# Reshaping a nanobody against a tetratricopeptide repeat protein

A phenylalanine sits near the end of a helix in our target, a tetratricopeptide repeat protein from Prolixibacter, with other aromatic and polar residues nearby. We follow a nanobody bound at this site as a script swaps its residues, comparing each candidate with the best so far, the working design. The structures and binding effects, however believable, are computed rather than measured.

Target: MNEKLTKAKEAYERGELEEVFSILNNDEINELDSTVNMLLGMSYYKMQEWGKALNCFNAVVSVEPENKNAKGYIDMIQNILKFYHKDRYNP

Starting nanobody: QVQLVESGGGLVQAGGSLRLSCAASGYTSGIIIIGWFRQAPGKEREGVAAMTPVDDATLYADSVKGRFTISRDKGKNTVYLQMDSLKPEDTATYYCAALVRDSSGETDDHWGQGTQVTVSS

Modelled complex:
Amino acid sequence: MNEKLTKAKEAYERGELEEVFSILNNDEINELDSTVNMLLGMSYYKMQEWGKALNCFNAVVSVEPENKNAKGYIDMIQNILKFYHKDRYNP
Amino acid sequence: QVQLVESGGGLVQAGGSLRLSCAASGYTSGIIIIGWFRQAPGKEREGVAAMTPVDDATLYADSVKGRFTISRDKGKNTVYLQMDSLKPEDTATYYCAALVRDSSGETDDHWGQGTQVTVSS
Repeated sequence: MNEKLTKAKEAYERGELEEVFSILNNDEINELDSTVNMLLGMSYYKMQEWGKALNCFNAVVSVEPENKNAKGYIDMIQNILKFYHKDRYNP
Repeated sequence: QVQLVESGGGLVQAGGSLRLSCAASGYTSGIIIIGWFRQAPGKEREGVAAMTPVDDATLYADSVKGRFTISRDKGKNTVYLQMDSLKPEDTATYYCAALVRDSSGETDDHWGQGTQVTVSS
């Protein structure tokens, strides 16, 4: 787990988002793990996949209600959607 | 409190490039999103590209992905839009815009005056 998370984080920092998903999207990964969901959420955020990113960050907050990083991403996604005002997936 | 001034627009042939600049001044620490919208005559204004200063996340309209690049100069509060492989359909007035959070926590849109980009075939 820790070695896979380190490699996934390094891939994220290089912008290799497909590699992040390849590393984290397998049967050995606990999908409720907050570190995993943070990396997946940040990767979806870079891809402008706002709904998928929100799902990941909401999962982090459900386990870590005081996670400021996840809350910050949720707030930012909401601001992005408001700024373009044109969040076509949501009312 | 926030002023946005665009520059760099002009006339260019299809396939060419332009770089737009947006100089932000005033209460720039309150800017949470800054970017570019465009509006062609008779069309609705649309988002083009934006970025978040806090984490440098970027967002692009599908029609410009791979051709336009938003970036910034952190030291000068200037945001750039590099527009490559320009097409006639990119012809529009381009506006710099920012979402700004004030000291009370309220957010408001701020807009520049616009700069004309004309792409001839």

Numbering runs sequentially along each chain, not by an antibody scheme. Every swap is in the binder.

## Candidate 1

L59W and R101Y replace CDR2's Leu59, which rests against target Gln48, Trp50, Ile80 and Tyr84, and CDR3's Arg101, which forms a salt bridge with target Asp75. Through these swaps, predicted affinity falls. No reliable pose emerges, but tryptophan may be too bulky, and tyrosine cannot supply the charge.

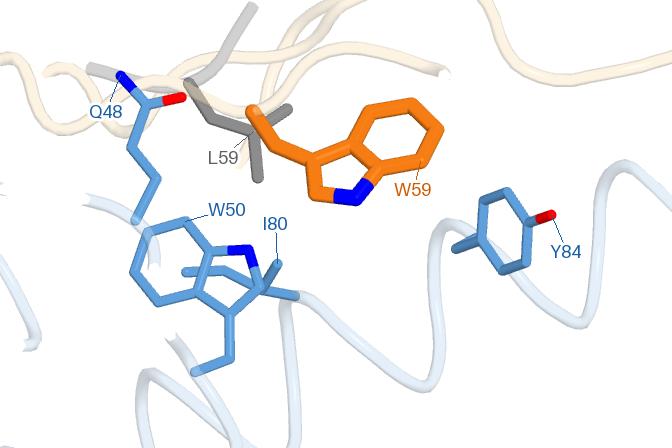
L59W beside target Gln48, Trp50, Ile80 and Tyr84, with the old side chain gray, the new one orange and the target blue. Dashes in these pictures mark polar contacts in a single prediction; the description keeps to bonds found in a majority of the models.

## Candidate 2

A98S and D109E alter two CDR3 residues that only graze target Phe83. The prediction is essentially no change, so the working design stays. The longer Glu109 meets Phe83 and pairs with target Lys86, but binder Ala97 loses Phe83, perhaps offsetting the gains.

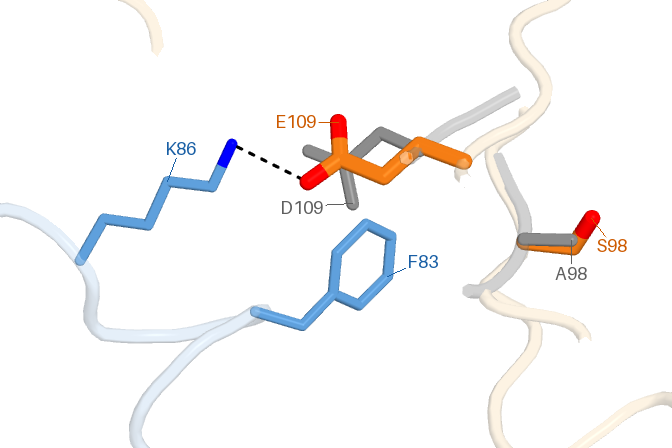
D109E and A98S near target Phe83 and Lys86.

## Candidate 3

I32Q changes CDR1's Ile32, which lies against target Asn79, while A98V enlarges Ala98 beside target Phe83. Our model estimates that the pair diminishes binding. With no dependable pose, we can only suspect lost nonpolar packing or crowding.

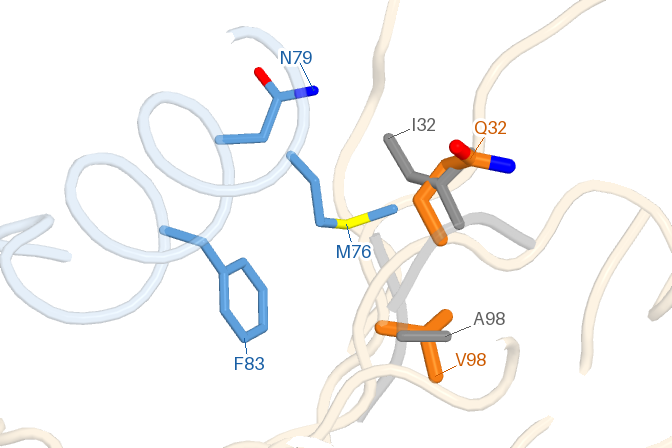
I32Q and A98V with target Met76, Asn79 and Phe83.

## Candidate 4

I32F, T52S and L59P change the contact with target Asn79, CDR2's contact with target Met76, and the leucine beside target Trp50. Following these swaps, predicted binding is reduced. The pose is uncertain; proline, lacking a backbone NH, may disturb the strand carrying it.

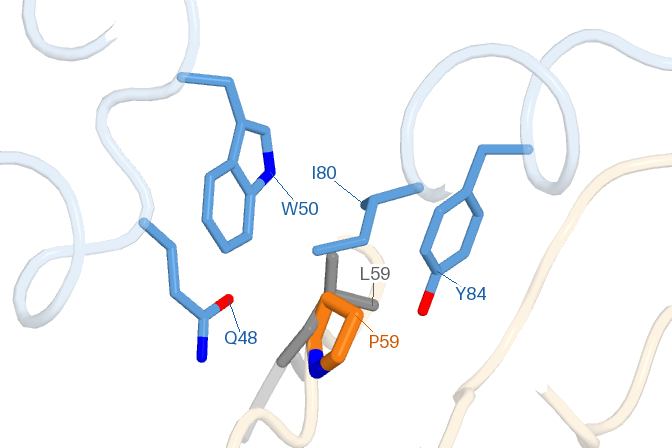
L59P among target Gln48, Trp50, Ile80 and Tyr84.

## Candidate 5

T58I, L59S and L99I replace Thr58, which brushes target Gln48, its well-packed neighbor Leu59, and CDR3's Leu99, which touches target Asn79 and Phe83. The change is predicted to hurt binding. No convincing pose results, though a small polar serine would plausibly leave Leu59's hydrophobic patch uncovered.

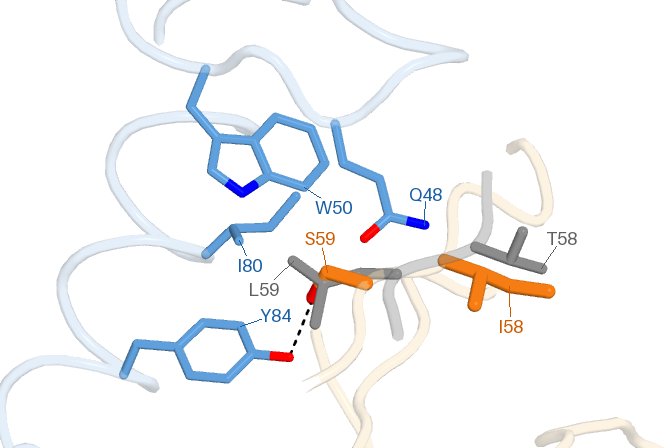
L59S and T58I near target Gln48, Trp50, Ile80 and Tyr84.

## Candidate 6

A50W enlarges CDR2's Ala50, at the edge of target Phe83, and L59S again removes the leucine beside target Ile80 and Tyr84. Set against the working design, this variant's predicted binding is far inferior. It has no trustworthy pose, and the tryptophan may add crowding to the lost packing.

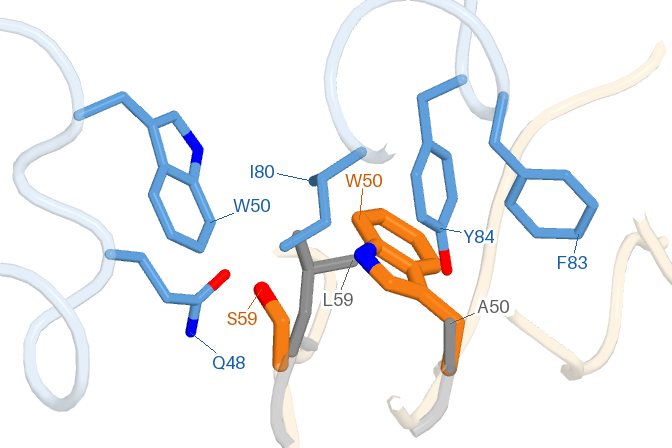
L59S and A50W laid onto the working design's pose, with target Trp50, Ile80, Phe83 and Tyr84.

## Candidate 7

I32L reshapes the side chain against target Asn79, and G35Y puts a ring on CDR1's Gly35, which skims target Phe83. With these swaps, modelled affinity falls. The pose is unresolved, but tyrosine may not fit where there was no side chain.

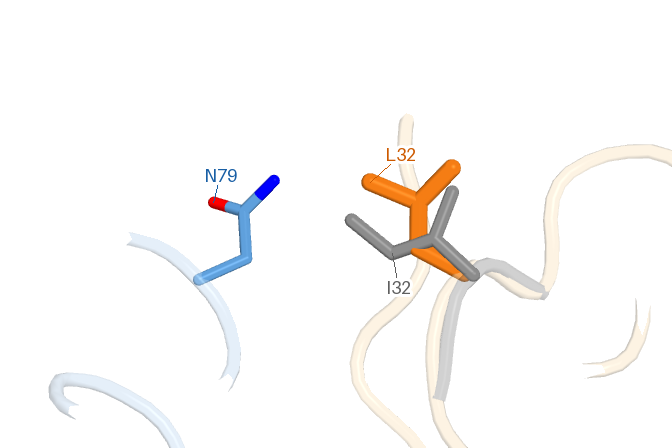
I32L laid onto the working design's pose, beside target Asn79.

## Candidate 8

T52I, P53V and L99A replace Thr52 on target Met76, Pro53 with no steady contact, and Leu99 on target Asn79 and Phe83. The prediction is a large improvement, and all three are carried forward.

Ile52 reaches target Ile80 as well as Met76, while Val53 has no lasting contact. Ala99 keeps only Phe83, and binder Thr107 gains hydrogen bonds to target Asn79 and, through backbone, Lys82. The backbone bond to target Gln48 shifts from binder Tyr60 to Thr58, and binder Ala57 leaves target Tyr45. Better hydrophobic coverage and room for CDR3 to settle may both contribute, though no swap is isolated.

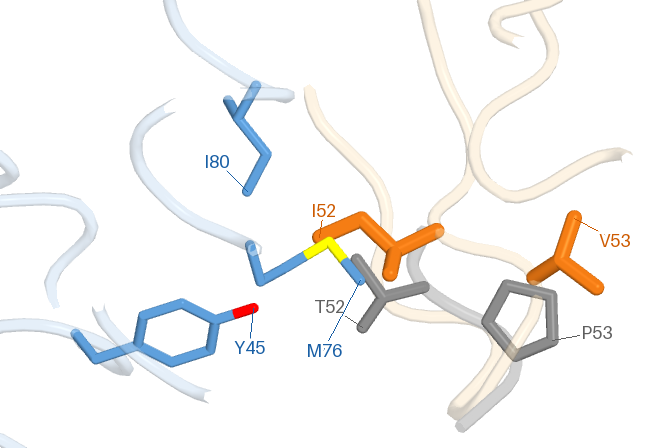
T52I and P53V with target Tyr45, Met76 and Ile80.

## Candidate 9

I52L rebranches the residue on target Met76 and Ile80, and R101L removes the partner of target Asp75. Our model estimates greatly diminished binding, with no credible pose. Both candidates lacking Arg101 have fared poorly, suggesting its charge matters, though neither changes it alone.

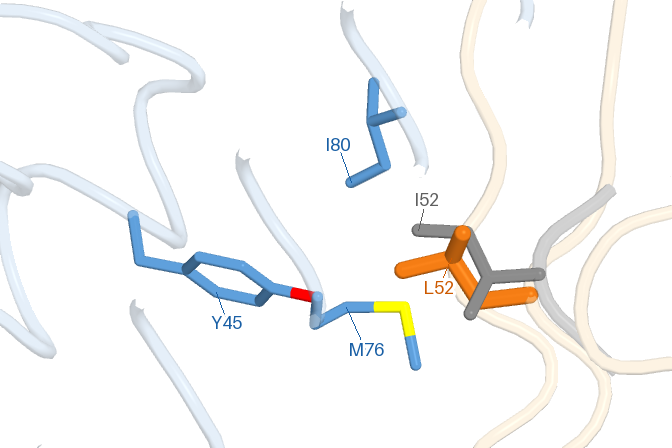
I52L near target Tyr45, Met76 and Ile80.

## Candidate 10

I32L returns at target Asn79, now with D109R, replacing an aspartate that barely reaches target Phe83 and Lys86. Following these swaps, predicted binding is enhanced, and both join the working design.

Leu32 keeps its contact. Arg109 lies against Phe83, hydrogen-bonds to the target backbone at Phe83 and His85, and pairs with target Asp87. Binder Glu44 and Trp111 also engage target Lys86 and Tyr89, respectively. Arginine's reach and hydrogen-bond donors probably suit the exposed carbonyls at this helix end. In hindsight, G35Y looks the likelier problem in candidate 7.

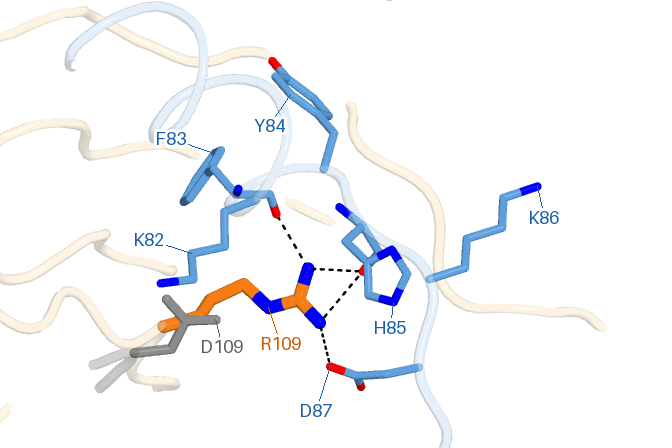
D109R beside target Phe83, His85, Lys86 and Asp87.

## Candidate 11

L59F and A98L enlarge Leu59, now on target Gln48 and Trp50, and Ala98, bordering target Phe83. The change is predicted to hurt binding badly. Phe59 adds target Tyr45 and Leu98 gains nothing, while the binder's Glu44 salt bridge and Thr58 backbone bond disappear. The added bulk may unseat the binder.

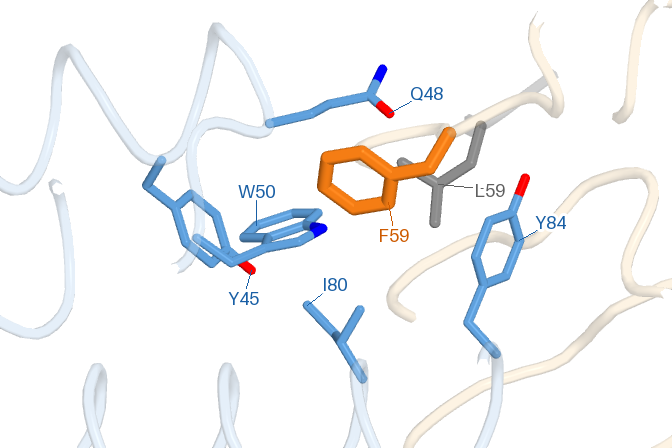
L59F among target Tyr45, Gln48, Trp50, Ile80 and Tyr84.

## Candidate 12

I52V trims the residue on target Met76 and Ile80, while A57L lengthens a CDR2 alanine with no steady contact. Against the working design, predicted binding is superior, and both swaps are kept.

Val52 holds both partners. Leu57 settles against target Tyr45 and Trp50, and binder Asp55 now touches and hydrogen-bonds to Tyr45. Covering these aromatic rings with a flexible hydrophobic side chain is the likely benefit.

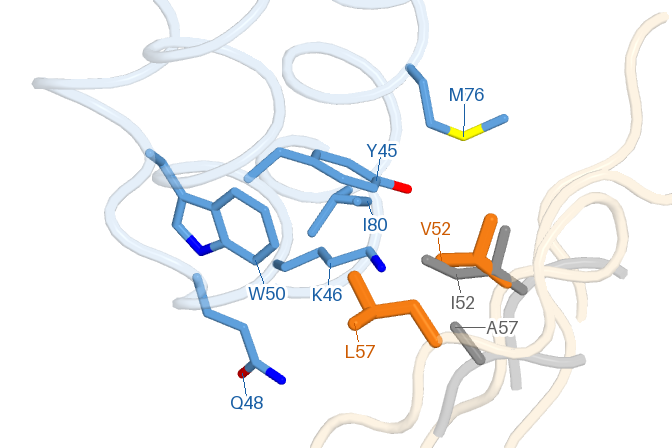
I52V and A57L with target Tyr45, Trp50, Met76 and Ile80.

## Candidate 13

I33F, G35I and D55Y replace CDR1's Ile33, nestled among target Met76, Asn79, Ile80 and Phe83, Gly35 near Phe83, and Asp55 on target Tyr45. Through these swaps, predicted affinity falls sharply. No firm pose is found; three larger side chains may overfill the interface.

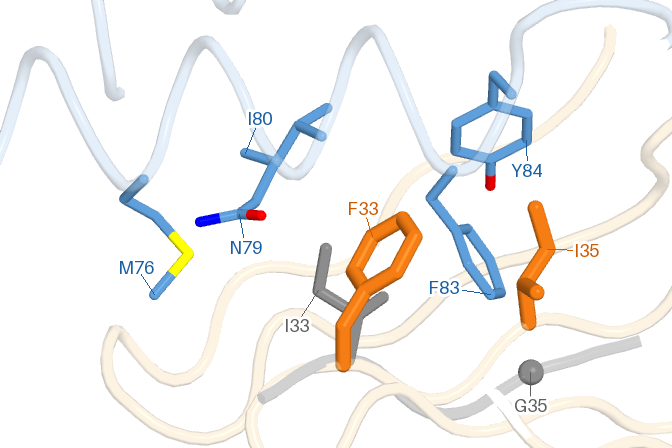
I33F and G35I laid onto the working design's pose, with target Met76, Asn79, Ile80 and Phe83.

## Candidate 14

I33T makes that same nestled isoleucine smaller and polar, and E106L replaces a CDR3 glutamate grazing target Lys82. The prediction is a regression. Thr33 retains only target Phe83, Leu106 finds no stable partner, and binder Thr107 loses its backbone bond to Lys82. Threonine probably underfills the hydrophobic center.

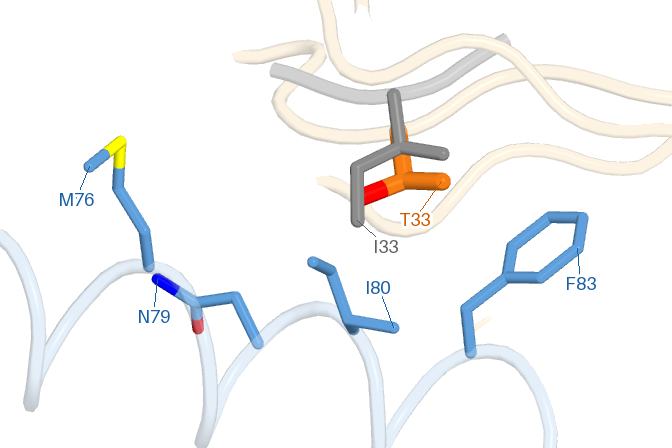
I33T with target Met76, Asn79, Ile80 and Phe83.

## Candidate 15

A50F enlarges Ala50, now against target Tyr84, and V52I restores isoleucine on target Met76 and Ile80. Our model estimates much weaker binding. Phe50 touches both Tyr84 and target Phe83, Ile52 keeps its partners, and binder Asp55 loses its packing on target Tyr45. Since Ile52 served earlier designs, crowding by Phe50 is the stronger suspect.

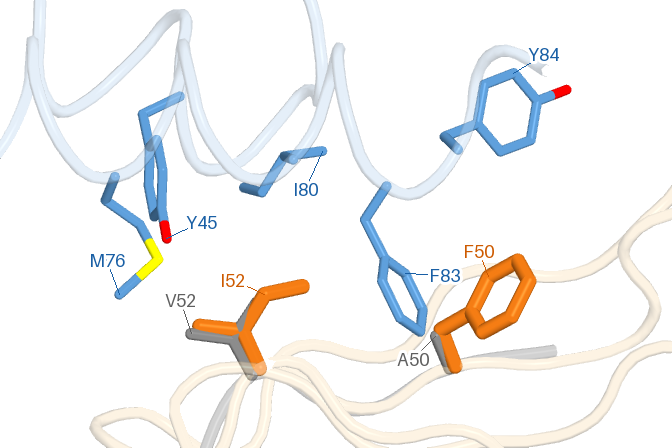
V52I and A50F near target Met76, Ile80, Phe83 and Tyr84.

## Candidate 16

L59I changes the leucine on target Gln48, Trp50 and Tyr84. R109K changes the arginine, whose contacts now center on target Phe83 and its backbone. Following these swaps, predicted binding is about unaltered, and neither is kept. Ile59 adds target Ile80 and Lys109 preserves the arginine's contacts, so similar chemistry apparently suffices.

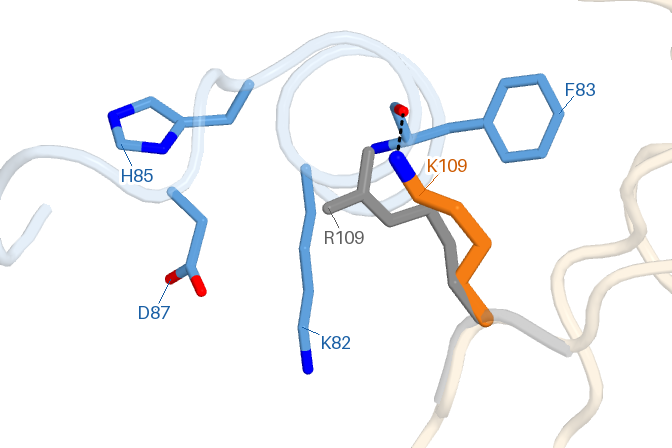
R109K beside target Lys82, Phe83, His85 and Asp87.

## Candidate 17

L32I restores the original residue on target Asn79, and R109Y replaces the arginine bonded to target Phe83's backbone. The change is predicted to hurt binding. Ile32 still meets Asn79, and Tyr109 touches Phe83 and target Lys86, but the backbone bond is lost, as is binder Thr107's to target Lys82. Ring packing seems a poor substitute for a long, positively charged donor.

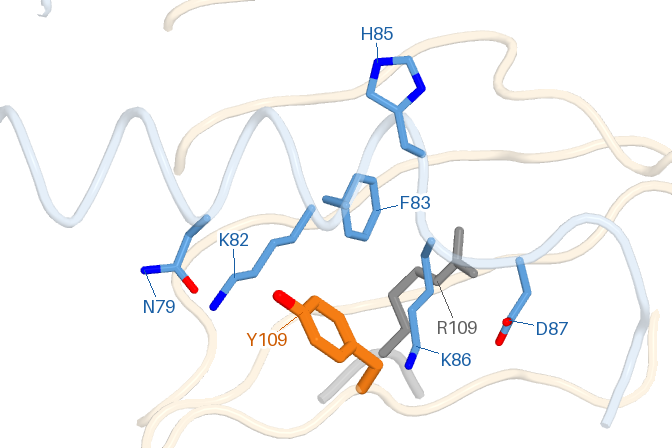
R109Y near target Lys82, Phe83, His85 and Lys86.

## Candidate 18

L57F replaces the leucine on target Tyr45 and Trp50, and E106D shortens the glutamate near target Lys82. Compared with the working design, predicted binding is inferior. Phe57 trades Trp50 for target Lys46, Asp106 has no steady contact, and binder Asp55 loses Tyr45 entirely. The rigid ring may fit less well than leucine.

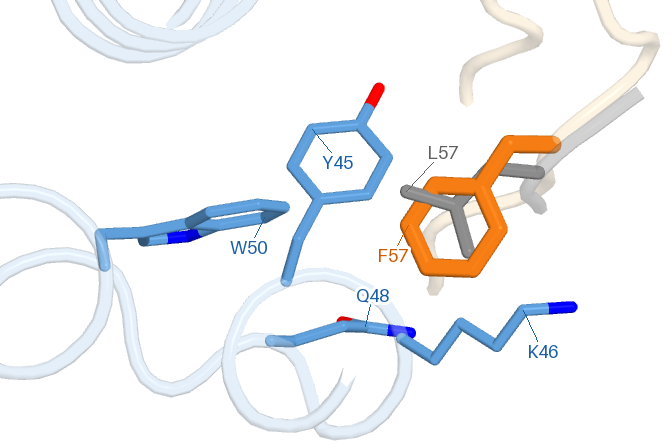
L57F among target Tyr45, Lys46, Gln48 and Trp50.

## Candidate 19

L57F and L59F replace both leucines touching target Trp50. Through these swaps, predicted affinity falls steeply. Phe57 again shifts to target Lys46 and Phe59 adds target Ile80, but binder Asp55 loses target Tyr45, and binder Thr58 its bond to target Gln48. That bond also vanished with L59F in candidate 11, suggesting the ring displaces the CDR2 backbone.

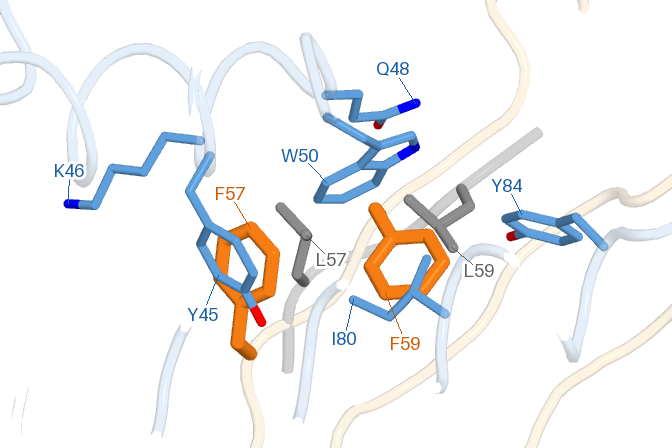
L59F and L57F with target Tyr45, Lys46, Gln48, Trp50, Ile80 and Tyr84.

## What this target wants

The best design is candidate 12, carrying I32L, T52V, P53V, A57L, L99A and D109R. Its interface is modelled with confidence, and it is predicted to bind far better than the start.

Final nanobody: QVQLVESGGGLVQAGGSLRLSCAASGYTSGILIIGWFRQAPGKEREGVAAMVVVDDLTLYADSVKGRFTISRDKGKNTVYLQMDSLKPEDTATYYCAAAVRDSSGETDRHWGQGTQVTVSS

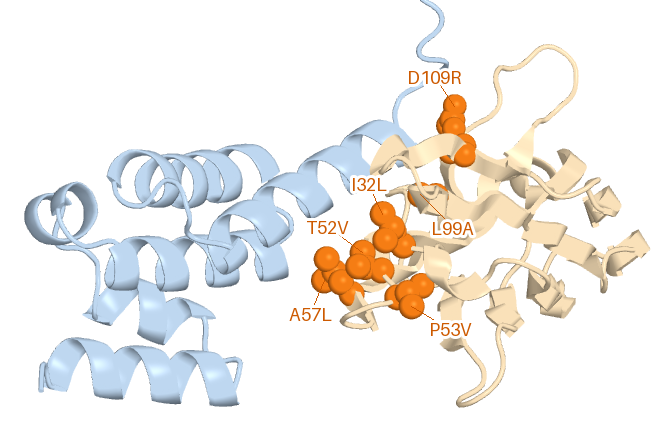
The final complex, with the target pale blue, the binder pale orange and the changed side chains as orange spheres.

The predictions favor medium aliphatic side chains over the target's hydrophobic face: binder Ile33 and Val52 on Met76 and Ile80, Leu57 on Tyr45 and Trp50, and leucine or isoleucine at 59 on Trp50 and Tyr84. Around target Phe83 and Tyr84, they favor keeping the binder's framework Phe37 and small residues at 35, 50, 98 and 99.

At the rim, they favor binder Arg101 opposite target Asp75, arginine or lysine at 109 for the target backbone at Phe83, and intact hydrogen bonds from binder Asp55, Thr58 and Thr107.

Although swaps were always tested in groups, the predictions argue against aromatic rings at binder positions 35, 50, 57 and 59, small polar residues at 33 or 59, and losing the positive charge at 101 or 109.